# Fitting a nanobody to a glutathione S-transferase

The surface this nanobody covers has two parts: a helical stretch where charged side chains surround a tyrosine, and a neighbouring set of strands and loops with both polar and oily groups. It belongs to the N-terminal domain of glutathione S-transferase 1 from Onchocerca volvulus. All structures and changes in binding described here are computed, not measured.

Target sequence: EKYTLTYFNGRGRAEVIRLLFALANVSYEDNRITRDEWKYLKPRTPFGHVPMLNVSGNVLGESHAIELLLGGRFGLLG

Starting nanobody: QVQLVESGGGLVQAGGSLRLSCAASGRTVSRKDMAWFRRAPGKEREFVAAIDVARGDTYYTDSVKGRFTISRDHAKNTVSLQMNSLRPEDTAVYYCAAGGPTWSVNRSGYSWGQGTRVTVSA

Backbone model:
Amino acid sequence: EKYTLTYFNGRGRAEVIRLLFALANVSYEDNRITRDEWKYLKPRTPFGHVPMLNVSGNVLGESHAIELLLGGRFGLLG
Amino acid sequence: QVQLVESGGGLVQAGGSLRLSCAASGRTVSRKDMAWFRRAPGKEREFVAAIDVARGDTYYTDSVKGRFTISRDHAKNTVSLQMNSLRPEDTAVYYCAAGGPTWSVNRSGYSWGQGTRVTVSA
């Protein structure tokens, strides 16, 4: 399974997501973007928002949904 | 597999100009968004400019607006970055990139060149 997280360079809404990867020791691409890059990217995304998680080609666009998916996959829901 | 090769880097004094070129394999320039990124010493790669495949709209990071121009040459299958009024803070390795699927926003979905070094002396 290939994971790519897209968010700005900062903790913000991606903090829990990054912690879940770290706790599970699961490799992922931490795609940190700038605000200017986001101007280009935003209309080309399925949701127009970050964070986004690409899971082997399927993109999730809501931080709570991403956290639930990863928590479930990594056995960290509790 | 897309191949991208950058050229045109070098040493230039502040206020000068350089033109970077990126030669692409196949018909990449007519089929994919194209972009330039740069990496300054000790920093991550950062976005510089993009040109979209649909309408040729251009996008620039604020620090280069009015000084840099991205363009395409479909006949030569190249993308170029004209860099004018260069400043020492423009010093970086510049990378050409070709976009991945339109729904993908990760950099691992991009095809990348090897980079060409630009050094701007005071």

Residues are numbered sequentially along each chain, without an antibody scheme. Each trial modifies the incumbent, the best design so far.

## Trial 1: S104A and N106I

S104A and N106I, in the binder's CDR3 loop, leave predicted binding about the same, and the starting design stays. Residue 104 only grazes the target either way. Ile106 keeps asparagine's contact with target Thr4 and adds Asn54 and Val59, with no net benefit.

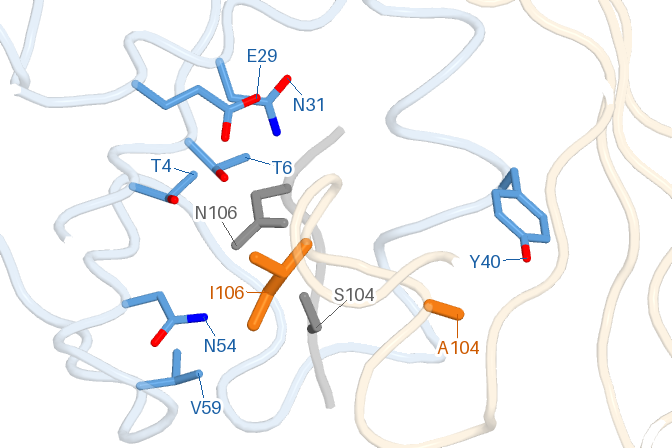
S104A and N106I near target Thr4, Asn54 and Val59, with old side chains gray, new ones orange and target residues blue. In every panel, a dashed line is a polar contact in that particular model; a bond that most other predictions lack is treated as absent in the text.

## Trial 2: Y59Q and R107K

With Y59Q and R107K, the nanobody is predicted to bind worse. In the incumbent, Tyr59 lies against target Tyr40 and Arg44, while Arg107 hydrogen-bonds to target Asn31 and Arg32 and pairs with Glu37. The variant cannot be placed reliably, so disruption of these contacts is only a plausible cause.

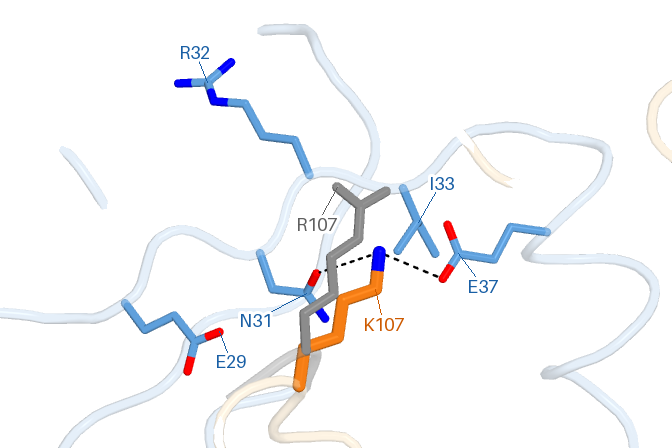
R107K with target Asn31, Arg32 and Glu37.

## Trial 3: W103Y and V105L

W103Y and V105L make little difference to predicted binding and are dropped. Val105 covers a patch formed by target Thr6, Leu41, Thr45 and Met52, whereas leucine meets Pro46 and Val59. Binder residue 103 moves from target Gly57 and Val59 to Tyr40 and Leu41, perhaps compensating.

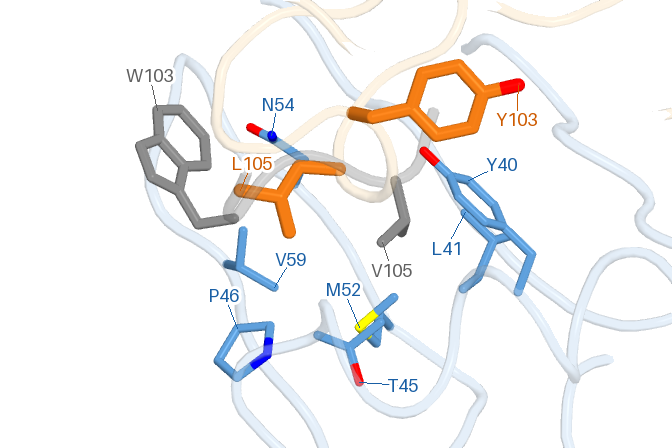
W103Y and V105L among target Tyr40, Leu41, Pro46 and Val59.

## Trial 4: Y59V and W103Q

The Y59V and W103Q variant is predicted to bind worse. It gives up one aromatic ring against target Tyr40 and Arg44 and another against Gly57 and Val59. Those broad surfaces may matter, but the new arrangement is too uncertain to interpret.

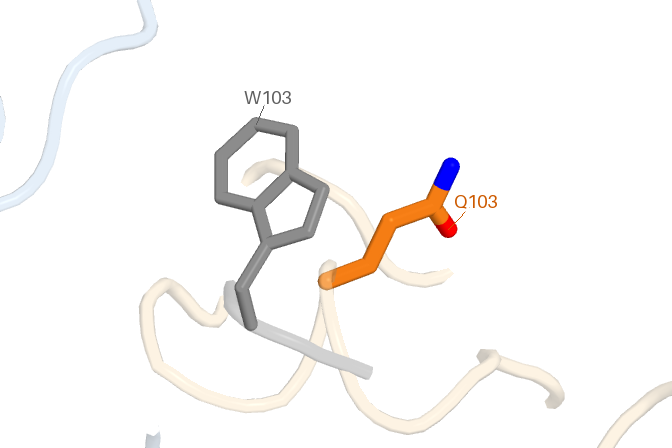
W103Q, with the old binder overlaid on the new pose and no target residue close enough to draw.

## Trial 5: W103Y and N106I

Pairing W103Y with N106I leaves predicted binding level, so neither is kept. Tyr103 gains a backbone hydrogen bond to target Arg44. Ile106 moves from target Thr4 to Thr6, Thr45 and Met52, while binder Val105 loses both threonines, suggesting that packing is merely redistributed.

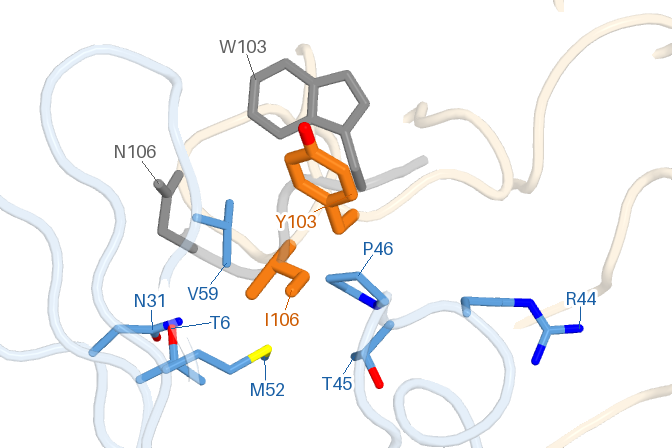
W103Y and N106I with target Thr6, Arg44, Thr45 and Met52.

## Trial 6: N106E and R107N

With N106E and R107N, the design is predicted to bind about as well as the incumbent, which stays. The two positions let go of target Thr4, Asn31, Arg32 and Glu37. The pose shifts, however, and binder Phe47 and Pro101 reach target Tyr40 and Leu41 respectively, possibly offsetting the loss.

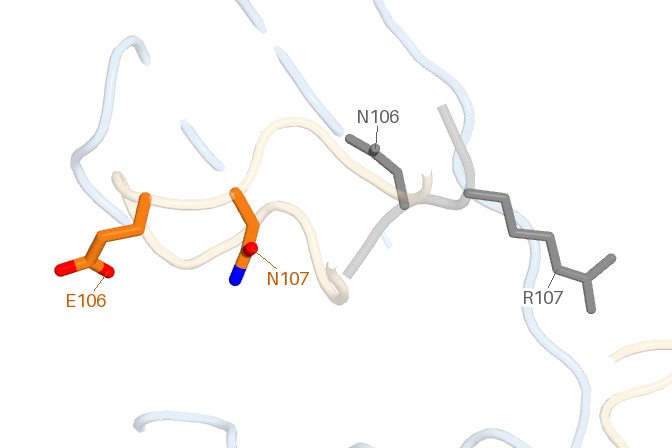
N106E and R107N, with the old binder overlaid on the new pose and no target residue within drawing range.

## Trial 7: G99I and V105G

G99I and V105G give a design that is predicted to bind better and becomes the incumbent. Ile99 rests against target Tyr40, where glycine made no lasting contact. Gly105 hydrogen-bonds through its backbone to target Thr6, and binder Trp103 takes over valine's former patch. Removing valine may make room for the large ring, though neither substitution is tested alone.

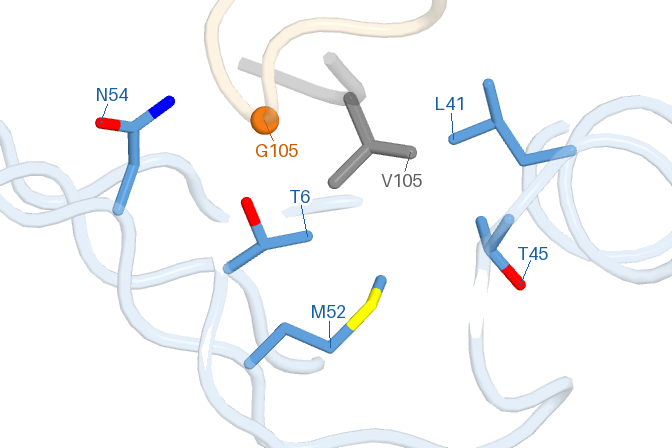
V105G beside target Thr6, Leu41, Thr45 and Met52.

## Trial 8: G105S and Y110E

After G105S and Y110E, the nanobody is predicted to bind worse. Ser105 lacks glycine's bond to target Thr6, and Glu110 loses tyrosine's faint contact with target Glu37 and Leu41. Binder Ile99 also leaves target Tyr40, and binder Trp103 leaves target Met52, suggesting a wider disturbance of the loop.

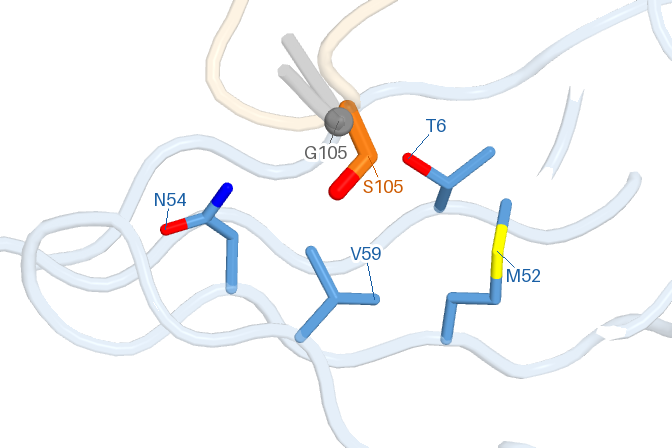
G105S near target Thr6, Met52, Asn54 and Val59.

## Trial 9: W103N and G105L

Predicted binding holds steady with W103N and G105L, and the incumbent remains. Asn103 abandons tryptophan's patch, but Leu105 covers target Thr6, Thr45 and Met52. It appears that either binder position can supply nonpolar bulk here.

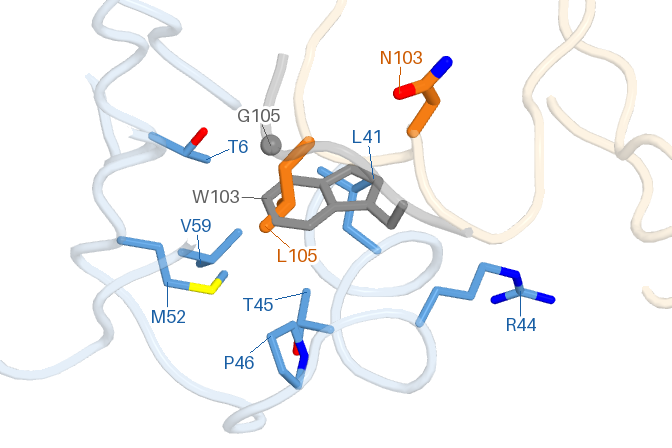
W103N and G105L around target Thr6, Thr45 and Met52.

## Trial 10: S104Y and S108Q

The design carrying S104Y and S108Q is predicted to bind worse. Tyr104 keeps serine's backbone bond to target Asn54 and adds packing against Pro46 and Val59. Gln108 hydrogen-bonds to target Lys2, which serine only brushed. These added contacts do not explain the result.

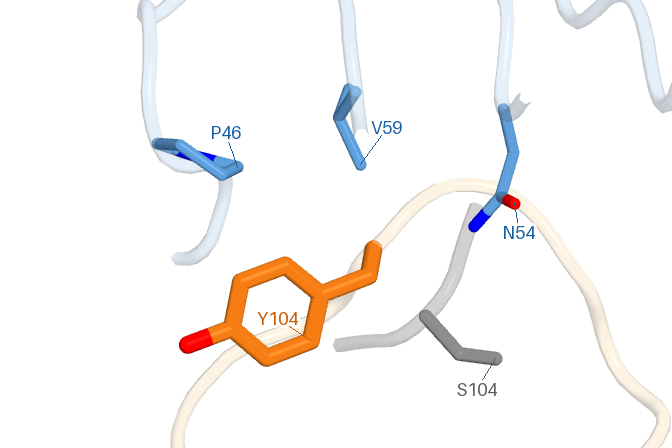
S104Y with target Pro46, Asn54 and Val59.

## Trial 11: A50V and S108K

A50V and S108K produce no clear change in predicted binding and are set aside. In CDR2, Val50 touches target Tyr40 as alanine did, while CDR3's Lys108 gains a salt bridge to target Glu29. Binder Ile99 loses its contact with Tyr40, which may cancel any benefit.

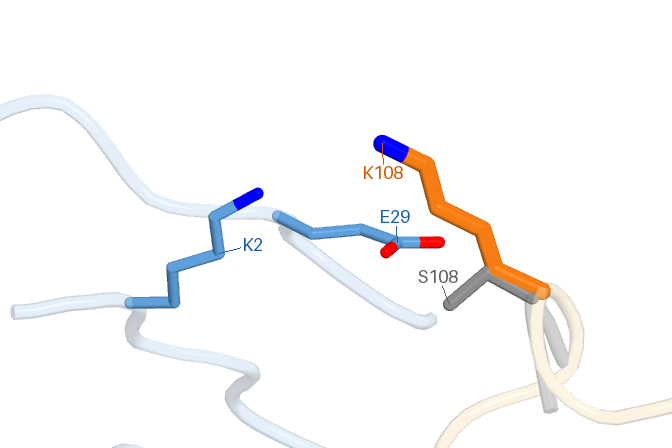
S108K beside target Lys2 and Glu29.

## Trial 12: N106I and R107P

With N106I and R107P, the nanobody is predicted to bind better, and both carry forward. Residue 106 trades target Thr4 for Asn54. Pro107 sits against target Asn31, giving up arginine's hydrogen bond there and its salt bridge to Glu37. Proline restricts the backbone, which may help binder Ser108 regain its hydrogen bonds to target Glu29, but the credit belongs to the pair.

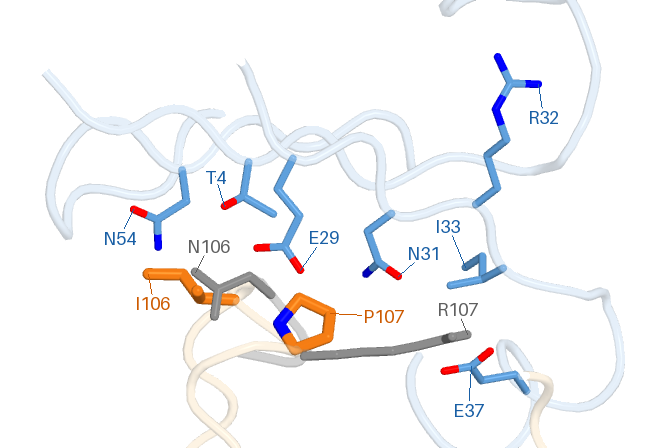
N106I and R107P near target Glu29, Asn31, Glu37 and Asn54.

## Trial 13: T28G and G109R

T28G and G109R leave predicted binding essentially unchanged and are not adopted. Position 28, in CDR1, has no stable target contact before or after. Arg109 puts a positive charge near target Lys2, also positive, at no evident net cost.

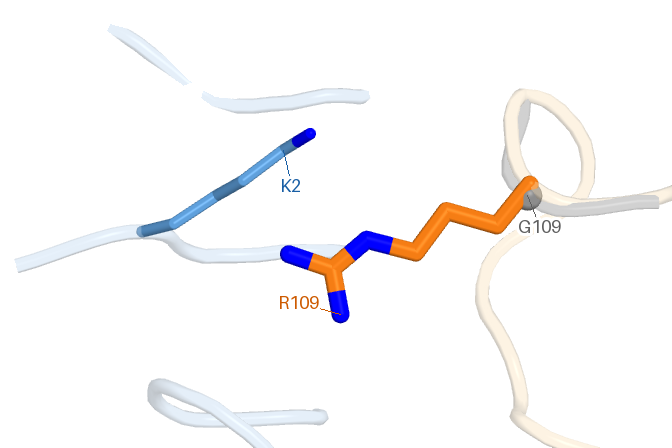
G109R next to target Lys2.

## Trial 14: D57N and W103Y

D57N and W103Y yield a variant predicted to bind worse. Position 57, in CDR2, stays out of contact. Tyr103 retains part of tryptophan's patch and hydrogen-bonds to target Asn31 and Arg44, but no longer covers Thr6 or Pro46. Binder Ser108 also loses its bonds to target Glu29, which may contribute.

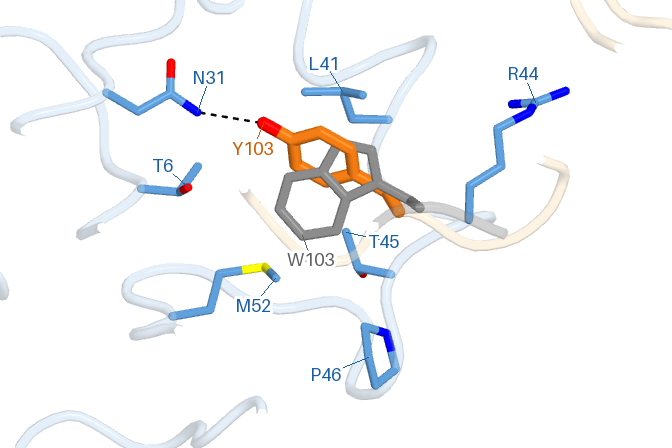
W103Y among target Asn31, Leu41, Arg44 and Met52.

## Trial 15: D33F and I106R

With D33F and I106R, the design is predicted to bind far worse. Asp33, in CDR1, hydrogen-bonds to target Tyr40 and forms a salt bridge with Arg44, and a phenylalanine side chain can do neither. Arg106 adds charge where isoleucine met target Asn54. No dependable pose emerges to show which matters more.

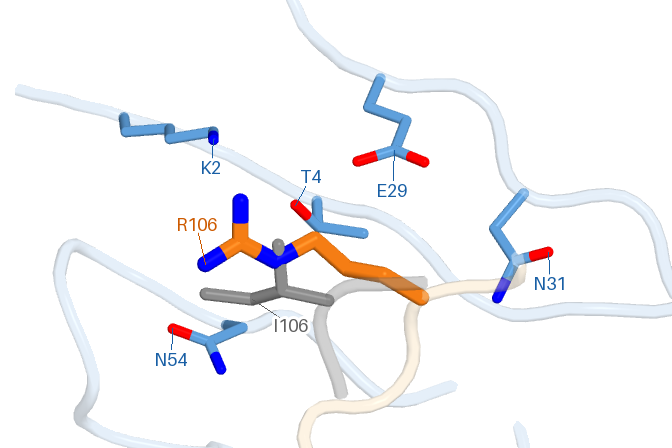
I106R with target Lys2, Thr4, Glu29 and Asn54.

## Trial 16: S104A and G109R

The S104A and G109R variant is predicted to bind better and replaces the incumbent. Ala104 exchanges serine's backbone bond to target Asn54 for packing against Arg44, and Arg109 again approaches target Lys2. Binder Gly105 gains backbone bonds to target Thr6 and Asn31, while binder Trp103 leaves its patch for target Gly57. The loop may simply sit better this way. Both substitutions appeared earlier in neutral pairs, so context seems important.

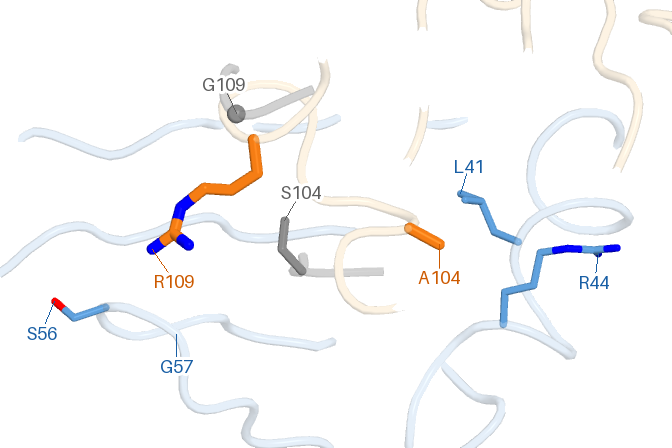
S104A and G109R with target Leu41, Arg44, Ser56 and Gly57, the old binder overlaid on the new pose.

## Trial 17: D33W and S108F

After D33W and S108F, the nanobody is predicted to bind far worse. Bulky rings replace the acid that engages target Tyr40 and Arg44 and the hydroxyl that bonds to Glu29. Losing these polar partnerships is a likely cause, although the variant's placement is unreliable.

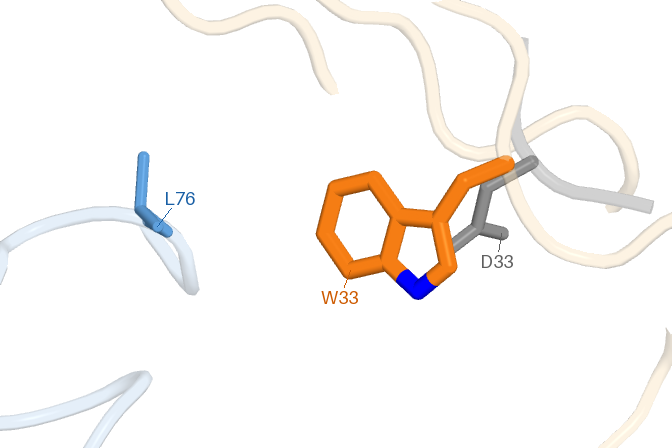
D33W with target Leu76, the old binder overlaid on the new pose.

## The resulting design

The best design comes from trial 16 and is predicted to bind far better than the start, with a confidently modelled interface. It carries G99I, S104A, V105G, N106I, R107P and G109R, all in CDR3.

Final sequence: QVQLVESGGGLVQAGGSLRLSCAASGRTVSRKDMAWFRRAPGKEREFVAAIDVARGDTYYTDSVKGRFTISRDHAKNTVSLQMNSLRPEDTAVYYCAAIGPTWAGIPSRYSWGQGTRVTVSA

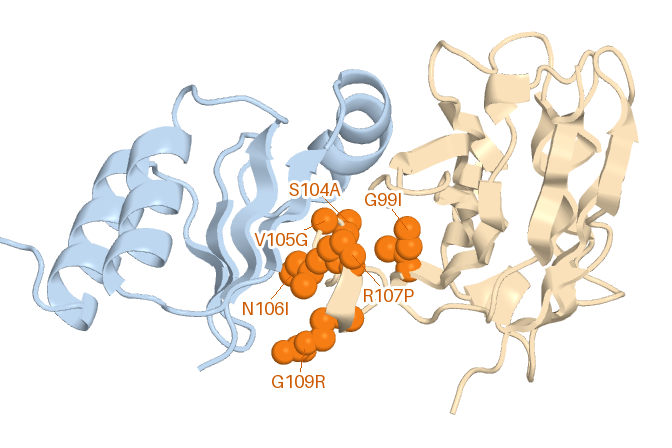
The final complex, with the target pale blue, the binder pale orange and side chains that differ from the start as orange spheres.

## What this target wants

On the helical side, the predictions favor acids facing target Arg44 (binder Asp33 and Asp52) and nonpolar or aromatic groups around target Tyr40 (binder Ala50, Tyr59 and Ile99). The nanobody's framework residues Phe47, Thr61 and Asp62 extend the interface to target Asp36.

Along the strands, they favor a CDR3 that bonds through its backbone. That means small residues at 104 and 105, isoleucine at 106 against target Thr4 and Asn54, proline at 107 against Asn31, and serine at 108 bonded to Glu29.

The predictions argue against aromatic rings at binder position 33 and against shrinking Tyr59, though all this evidence comes from paired substitutions. They also caution against collecting contacts for their own sake: in modelled binding, one design gains a salt bridge without improving, while another loses one and comes out ahead.